Q: How does a nanobody grip a surface crowded with arginine and lysine, where positive charges sit among hydrophobic side chains and exposed backbone? That is the problem at this site on the quinol monooxygenase YgiN from Propionivibrio.

The target sequence is: MIYVLARARVRPGCMPLALDCYRQLVPQVLAAEPGCLAYEPTADLDQGLANQEHAPDEILVVEQWRSLDDFHRHLQMPHCLAFRQQIKPYLSAGITVRILQGRLLPCHFPEESHASG

The starting nanobody is: QVQLQESGGGLVQAGGSLRLSCAASGSISKFSELDWDRQAPGKQRELVATILSPDIILYADSVKGRFTISRDNAKNTVYLQMNSLKPEDTAVYYCNAQYVRSFRDAEEYWGQGTQVTVSS

Predicted complex (target, then binder):
Amino acid sequence: MIYVLARARVRPGCMPLALDCYRQLVPQVLAAEPGCLAYEPTADLDQGLANQEHAPDEILVVEQWRSLDDFHRHLQMPHCLAFRQQIKPYLSAGITVRILQGRLLPCHFPEESHASG
Amino acid sequence: QVQLQESGGGLVQAGGSLRLSCAASGSISKFSELDWDRQAPGKQRELVATILSPDIILYADSVKGRFTISRDNAKNTVYLQMNSLKPEDTAVYYCNAQYVRSFRDAEEYWGQGTQVTVSS
């Protein structure tokens, strides 16, 4: 299981247009890619913390994949390729990624169940 | 910093061919994306063709089957072969590249453009 952070830097005035590209993409990823466990575009939520980094012109997609192979397949899916064409005019730089693996202690499972979307 | 320079534009009759070249002042093997964009008078710039890593090539629907993007890493050059040209292909063509140094440090490089004019 892996996590991905994908950073898109948005040109001035283009945030609604860039977000619309993601609004069209996300359902296609979730419907067509069973290896995708989470795929959520996020933006800054400024709380005024002294150690809070600010990036108001960015969309950061928080992703979770069952495997690295599932993520590599994702990059070549037709809906992802179409998305890259669609969003490019709204970005000021290429999308960058971090690919992350959990390094926490062995599982601690509380016996509480909550549905999460 | 990397500089990009396009060449190979000009006037051509409909149905003709042109090959655009984009010479880079540094290595192109490290770029995450190599693109050709175009802008016709009074229109927004559009992505025409892209190379995303060694095996991923994309084309706009309007040019599929007619245009071919390629690169020569040894010559630090990106090409756009344009066949079966139409008047609608008339535009300034721009080479551009995306360079990623780190997660928070990405840069976009653009050439000055080369004019392609397709007469009917």
């Amino acid at each position: 299981m892996i996590y991905v952070l994908a950073r898109a830097r948005v040109r001035p005035g283009c945030m609604p247009l860039a977000l619309d590209c993601y609004r069209q993409l996300v359902p296609q990823v979730l419907a067509a890619e069973p290896g995708c466990l989470a795929y959520e575009p996020t933006a800054d939520l400024d709380q005024g913390l002294a150690n809070q980094e600010h990036a108001p012109d960015e969309i950061l997609v928080v992703e979770q994949w069952r495997s690295l192979d599932d993520f590599h397949r994702h990059l070549q899916m037709p809906h992802c390729l179409a998305f890259r064409q669609q969003i490019k005019p709204y970005l000021s730089a290429g999308i960058t990624v971090r690919i992350l693996q959990g390094r926490l202690l062995p599982c601690h499972f509380p016996e509480e169940s909550h549905a999460s979307g | 910093q990397v500089q990009l320079q396009e060449s190979g534009g000009g006037l051509v009759q409909a149905g003709g061919s042109l090959r655009l070249s984009c010479a880079a002042s540094g290595s192109i093997s490290k770029f995450s994306e190599l693109d050709w964009d175009r802008q016709a008078p009074g229109k927004q710039r559009e992505l025409v063709a892209t190379i995303l890593s060694p095996d991923i090539i994309l084309y706009a629907d309007s040019v599929k089957g007619r245009f071919t993007i390629s690169r020569d890493n040894a010559k630090n050059t990106v090409y756009l072969q344009m066949n079966s040209l139409k008047p609608e292909d008339t535009a300034v063509y721009y080479c551009n590249a995306q360079y990623v140094r780190s997660f928070r440090d990405a840069e976009e490089y653009w050439g000055q453009g080369t004019q392609v004019t397709v007469s009917s």

A: Such residues offer charged tips for salt bridges and long carbon stems for packing, and here they lie on both helices and strands. All structures and binding effects that follow are computed, and none is measured in a laboratory. Numbering runs sequentially along each chain, without an antibody scheme. Each step mutates the template, meaning the best binder so far.

Q: What does D35N do? In the binder's CDR1, D35 forms a salt bridge with target K88.

A: It is predicted to be harmful, and no reliable binding pose emerges. Asparagine keeps roughly the shape of aspartate without its charge, which suggests that the charge matters beside this lysine.

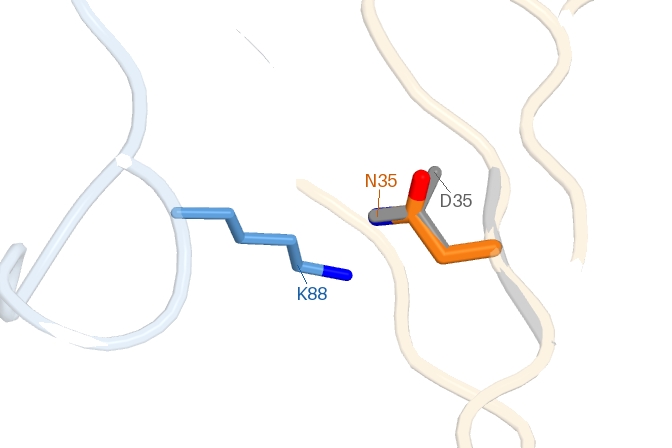
D35N laid onto the earlier pose near target K88, with the old side chain gray, the new one orange and the target blue. Throughout, dashed lines are the polar contacts of just the one model drawn; the discussion ignores those that don't recur across predictions.

Q: And L52S in CDR2, where leucine rests against target R84?

A: This is predicted to be very harmful, leaving the binder without a dependable placement. Serine is small and polar, and probably cannot cover the arginine's carbon stem as leucine does. L52 stays.

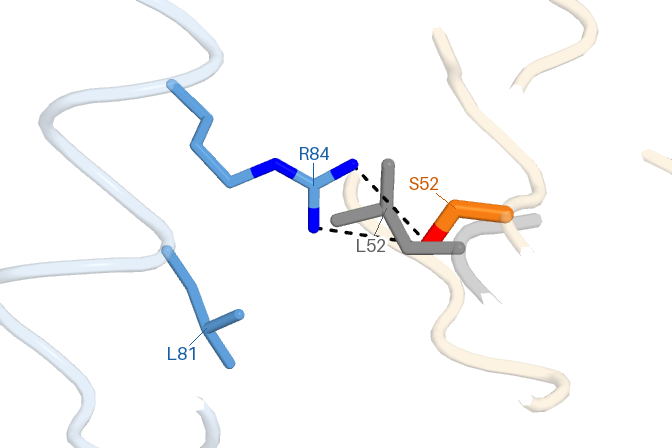
L52S beside target L81 and R84.

Q: What about F103M with A106T in CDR3? F103 nestles among target L5, R7, L60, T96, V97 and R98, with a backbone hydrogen bond to T96. A106 has a backbone hydrogen bond to target R9.

A: Together they are predicted to be very harmful. No convincing complex forms in the model. Losing the aromatic ring against the target's strands is a plausible cause, but this step cannot separate the two mutations.

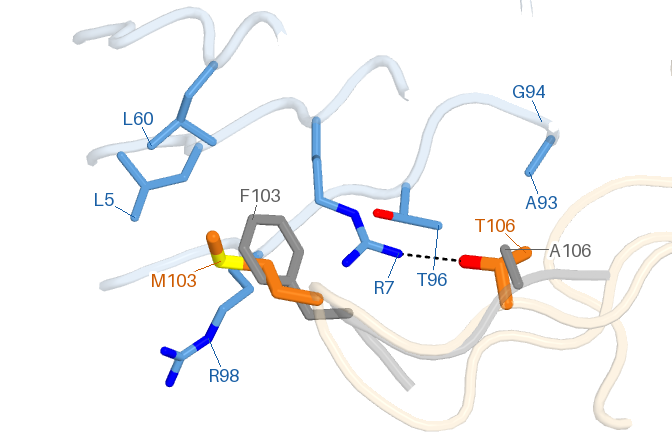
F103M and A106T with target L5, R7, L60, A93, G94, T96 and R98.

Q: Suppose the only mutation is F103L, at that same patch on the strands?

A: That alone is predicted to be very harmful, and the pose becomes uncertain. Leucine is still hydrophobic, so the patch seems to need the size or flat face of phenylalanine as well.

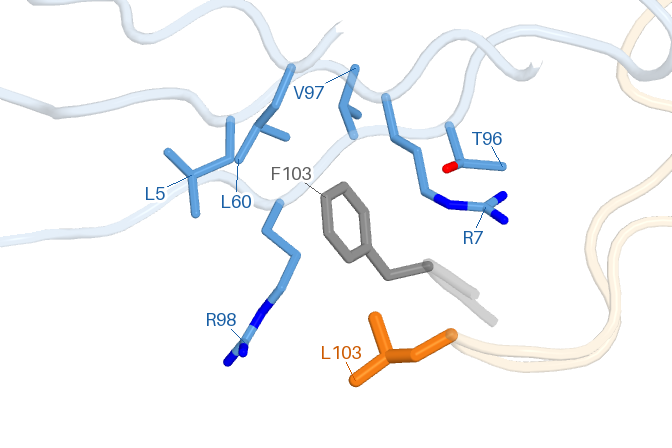
F103L laid onto the earlier pose among target L5, R7, L60, T96, V97 and R98.

Q: Next door in CDR3, S102 only grazes target T96. How does S102T fare?

A: It is predicted to be harmless, with essentially no change. Threonine grazes the same residue, so its extra methyl group apparently finds little to do. The template keeps serine.

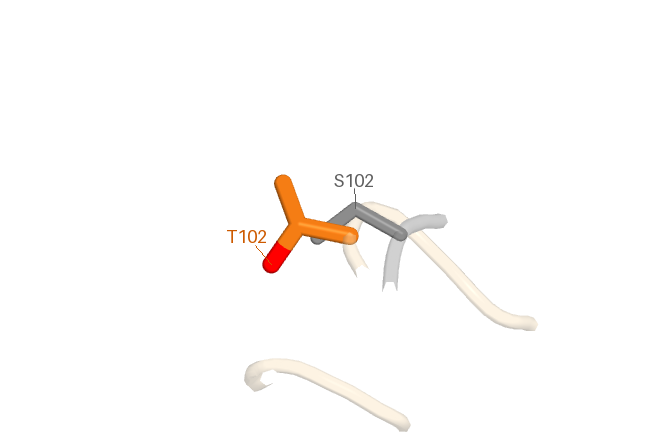
S102T, with no target residue near enough to be drawn.

Q: What happens with L52I, at the leucine lying against target R84?

A: The swap is predicted to be harmless but brings no gain, so it is not carried forward. Isoleucine also packs against R84. Set beside the serine result, this suggests that hydrophobic bulk counts for more here than exact branching.

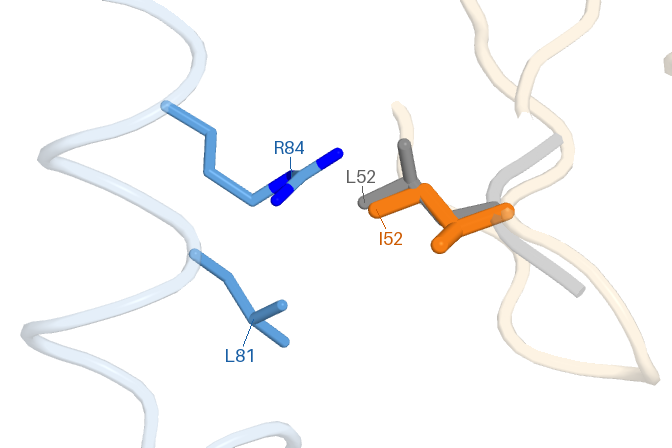
L52I beside target L81 and R84.

Q: How about Q98N with E107T, both in CDR3? Q98 lies against target G94 and hydrogen bonds to its backbone, while E107 has no lasting contact with the target.

A: The pair is predicted to be helpful and enters the template. N98 keeps both interactions with G94, and T107 still has no steady partner. A shorter amide might make the same bond with less flexibility to lose, but the contacts do not explain the gain or show which mutation supplies it.

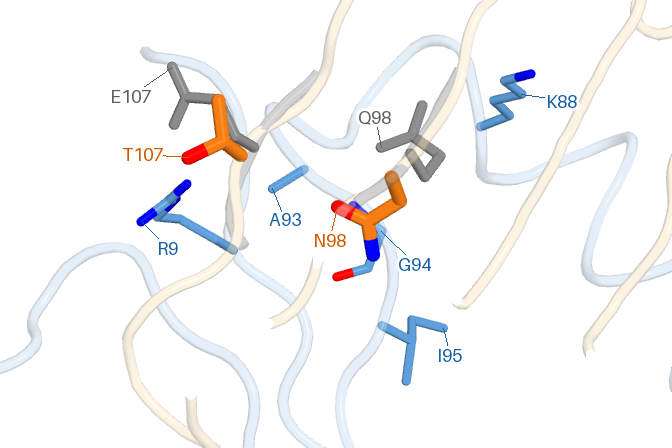
Q98N and E107T with target R9, K88, A93, G94 and I95.

Q: What if L52R and F103E come together, replacing the leucine on target R84 and the ring on the strands?

A: This combination is predicted to be very harmful, with no trustworthy pose. R52 would bring a positive charge toward R84, and E103 would put a carboxylate near target L5 and L60. Either could be costly, even with target arginines near the glutamate.

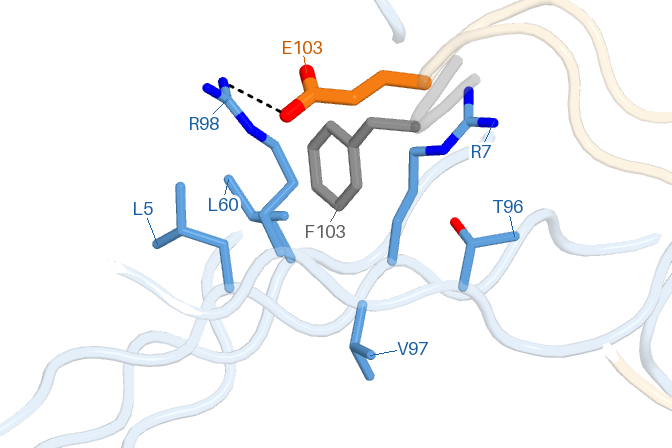
F103E among target L5, R7, L60, T96, V97 and R98.

Q: And A106V by itself, where alanine makes the backbone hydrogen bond to target R9?

A: Valine is predicted to be helpful, and it joins the template. It retains that bond and adds packing against target A93 and T96, although binder N98 loses its packing on target G94. The branched side chain probably fills space that alanine leaves open.

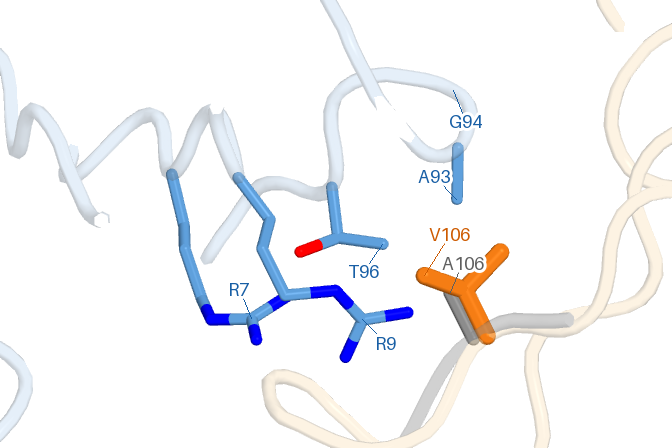
A106V with target R7, R9, A93, G94 and T96.

Q: Elsewhere in CDR3, V100 packs against target T96, while E108 forms a salt bridge with target R11 and leans on A93. What do V100A and E108S do?

A: They are predicted to be helpful, so the template takes both. A100 only brushes T96, and S108 keeps the A93 contact without the salt bridge. Meanwhile binder N98 regains its packing on target G94. Smaller side chains may let the loop settle better, though neither mutation can be credited alone.

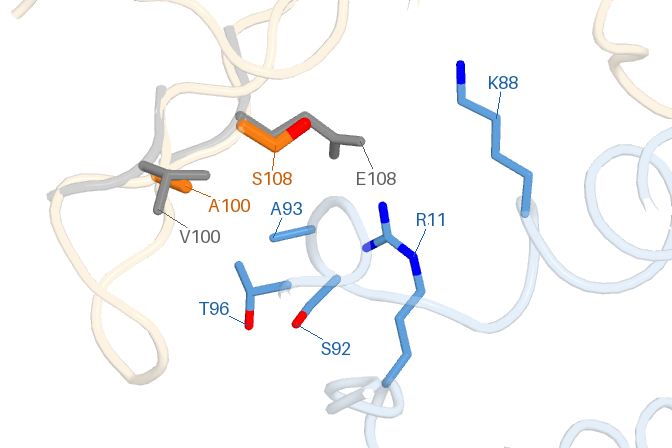
V100A and E108S with target R11, K88, S92, A93 and T96.

Q: What about A100P with V106A? A100 has that light touch on target T96, and V106 contacts target R9, A93 and T96.

A: This step is predicted to be very harmful. P100 still brushes T96, but A106 loses the backbone bond and the firm packing, and binder S108 loses its hold on A93. Since alanine makes that bond in the starting design, proline may be distorting the loop, on top of the cost of removing valine.

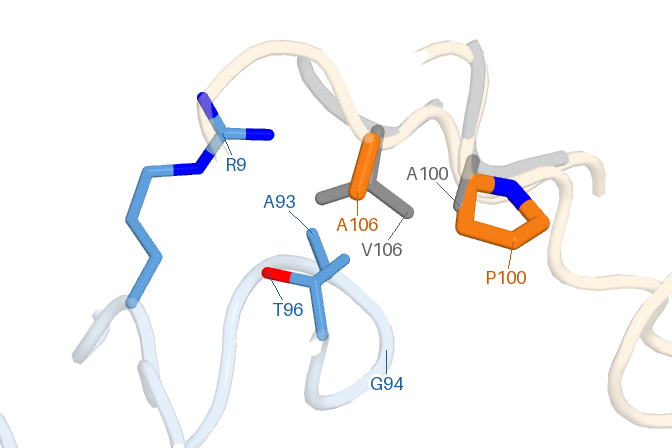
A100P and V106A with target R9, A93, G94 and T96.

Q: How do L52V and V106T fare, with L52 against target R84 and V106 against target A93 and T96?

A: They are predicted to be harmful. V52 scarcely reaches R84. T106 keeps the T96 contact and the backbone bond to target R9, but neither it nor binder S108 now packs against A93. A shorter side chain at 52, a more polar one at 106, or both could be responsible.

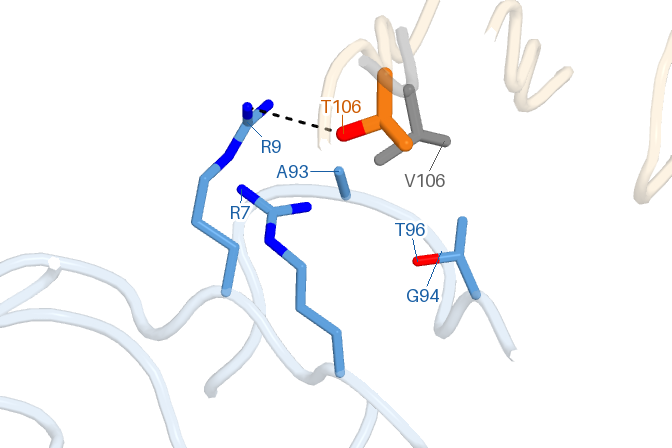
V106T with target R7, R9, A93, G94 and T96.

Q: What about I28V with R104S? I28 in CDR1 has no steady target contact. R104 in CDR3 packs against target R7 and E53, forming a salt bridge with E53 while sitting close to the like charge of R7.

A: The pair is predicted to be harmful. V28 still has no steady contact, and S104 merely skims R7. The arginine's bridge and packing seem to outweigh any repulsion, although an effect of I28V cannot be excluded.

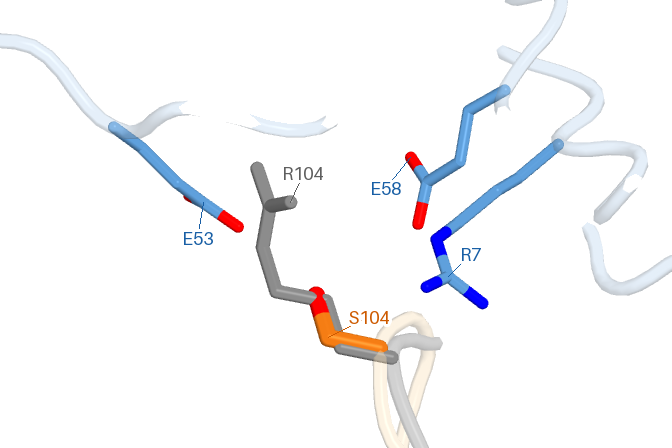
R104S near target R7, E53 and E58.

Q: And Y59L with N96L? Y59 in CDR2 lightly touches target L81, and N96 in CDR3 hydrogen bonds to target K88.

A: These are predicted to be very harmful. L59 has no stable contact, and L96 hardly meets K88. Binder N98 also loses its bond to target G94, and binder S108 its packing on target A93. Leucine's side chain cannot accept a hydrogen bond from lysine, which may unsettle CDR3 more widely, though Y59L could contribute.

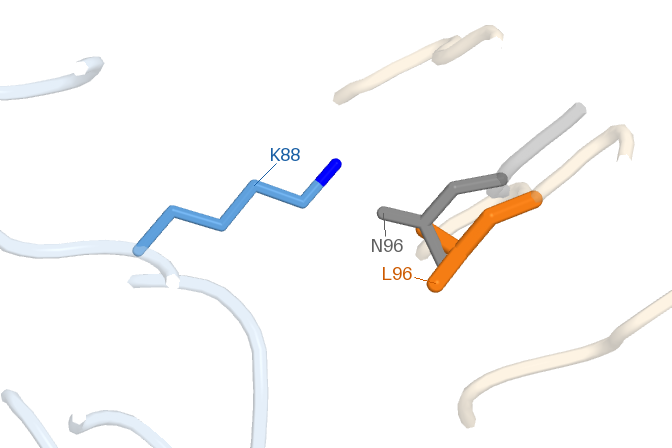
N96L beside target K88.

Q: What happens when D35V and L52T alter both the salt bridge to target K88 and the packing on target R84?

A: The result is predicted to be very harmful, and the binder cannot be placed reliably. Valine has no charge, and threonine is smaller and more polar than leucine. Both could weaken the modelled grip on this helix, in line with D35N and L52S.

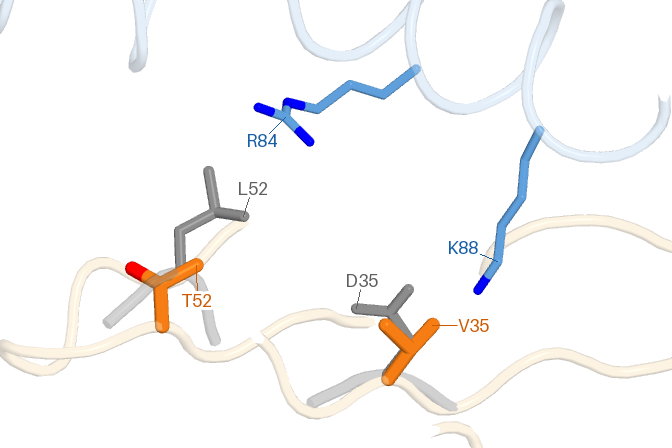
D35V and L52T laid onto the earlier pose near target R84 and K88.

Q: How about Y59F with S108Q, where Y59 grazes target L81 and S108 sits against target A93?

A: This pairing is predicted to be harmful. F59 still grazes L81 and Q108 still sits against A93, so the contacts leave the loss unexplained. The template keeps tyrosine and serine.

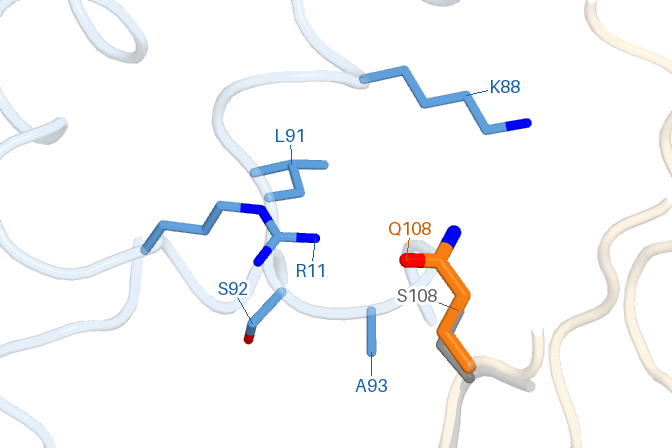
S108Q with target R11, K88, L91, S92 and A93.

Q: What do D35N and R104H do together? The old residues form salt bridges with target K88 and E53, respectively.

A: They are predicted to be harmful. N35 makes only faint contact with K88, as does H104 with target R7 and E53. The binder's framework D37 also stops packing against K88. Losing both bridges is the likely cause, since asparagine is neutral and histidine usually is too.

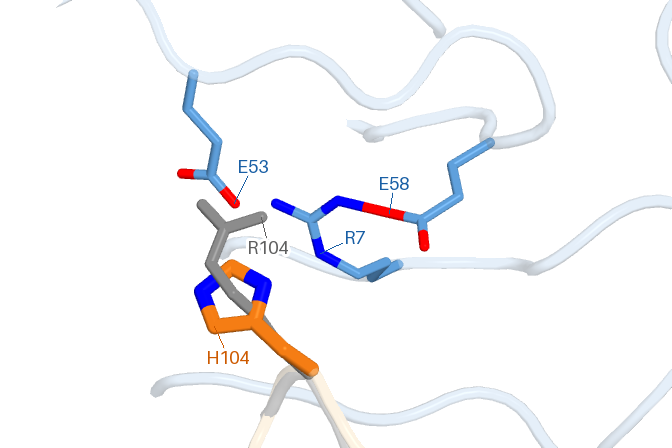
R104H near target R7, E53 and E58.

Q: And N98H with F103N, changing the amide bonded to target G94 and the ring on the strands?

A: The two are predicted to be very harmful, and no credible pose remains. A small polar asparagine is unlikely to replace the ring's broad packing. Because F103L alone is so costly, this step says little about histidine at 98.

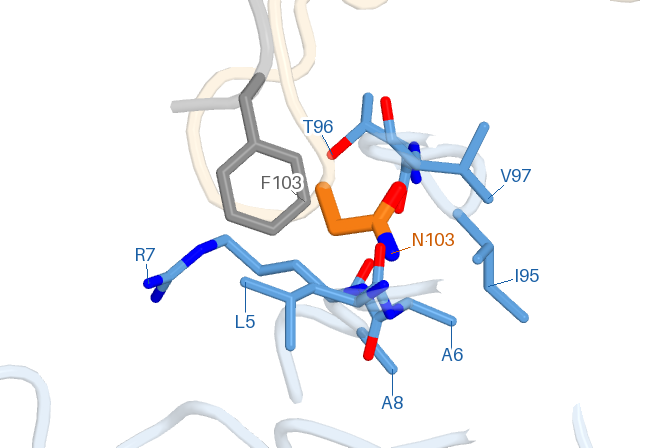
F103N laid onto the earlier pose with target L5, A6, R7, A8, I95, T96 and V97.

Q: What about N98Y with V106P? N98 bonds to the backbone of target G94, and V106 has its backbone bond to target R9 and its packing on A93 and T96.

A: This is predicted to be very harmful, with the binding pose unresolved. Proline lacks a backbone NH and restricts the loop's shape, while tyrosine may be too bulky beside G94. Either might disrupt the fit, and the template is unchanged.

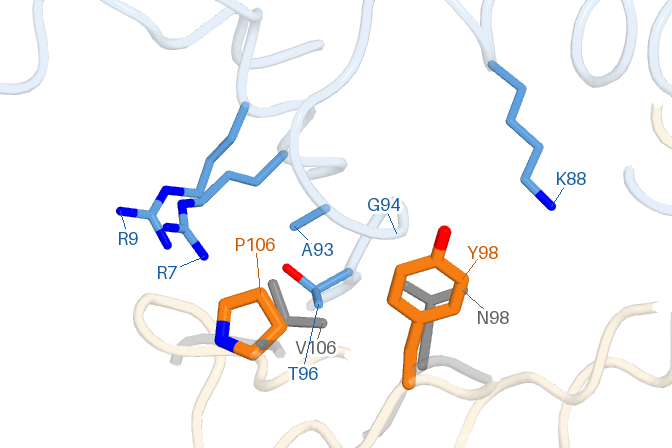
N98Y and V106P with target R7, R9, K88, A93, G94 and T96.

Q: Which design comes out best overall?

A: It is the template carrying Q98N, V100A, A106V, E107T and E108S, all in CDR3. It is predicted to be far better than the start, and its interface is modelled with confidence.

Its sequence is: QVQLQESGGGLVQAGGSLRLSCAASGSISKFSELDWDRQAPGKQRELVATILSPDIILYADSVKGRFTISRDNAKNTVYLQMNSLKPEDTAVYYCNANYARSFRDVTSYWGQGTQVTVSS

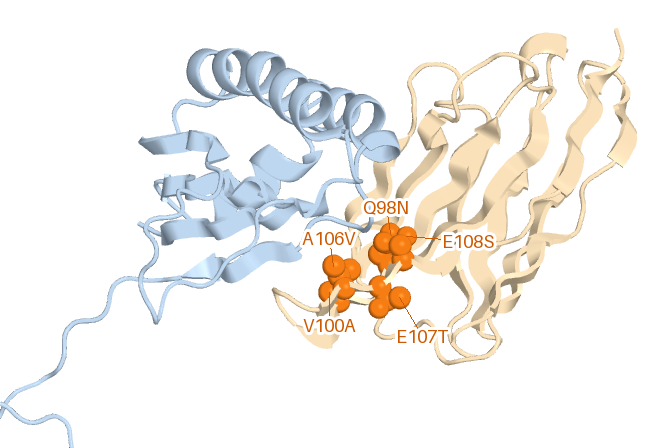
The whole final complex, with the target pale blue, the binder pale orange and side chains that differ from the start as orange spheres.

Q: So what does this target want from a binder?

A: On the helical side, the predictions favor acidic and polar partners for the target's positive charges. Binder D35 and D37 form salt bridges with target K88, while binder N96 hydrogen bonds to it and framework L47 and W110 pack against it. Target R84 takes a salt bridge from binder E33 and hydrophobic cover from leucine or isoleucine at 52. Binder I56 and L58 extend the packing to target L75, Q76 and L81, though neither is varied here.

On the strands and nearby loops, the predictions favor phenylalanine at binder position 103, arginine at 104 to reach target E53, and valine at 106 to combine packing with a backbone bond. A small amide at 98 suits target G94, and small residues at 100 and 108 do well together, even at the price of a salt bridge.

They argue against neutralizing D35, replacing the F103 ring or putting a small polar residue at 52. With less certainty, because those mutations come in pairs, they also disfavor removing the polar contacts of N96 or R104 and placing proline at 100 or 106.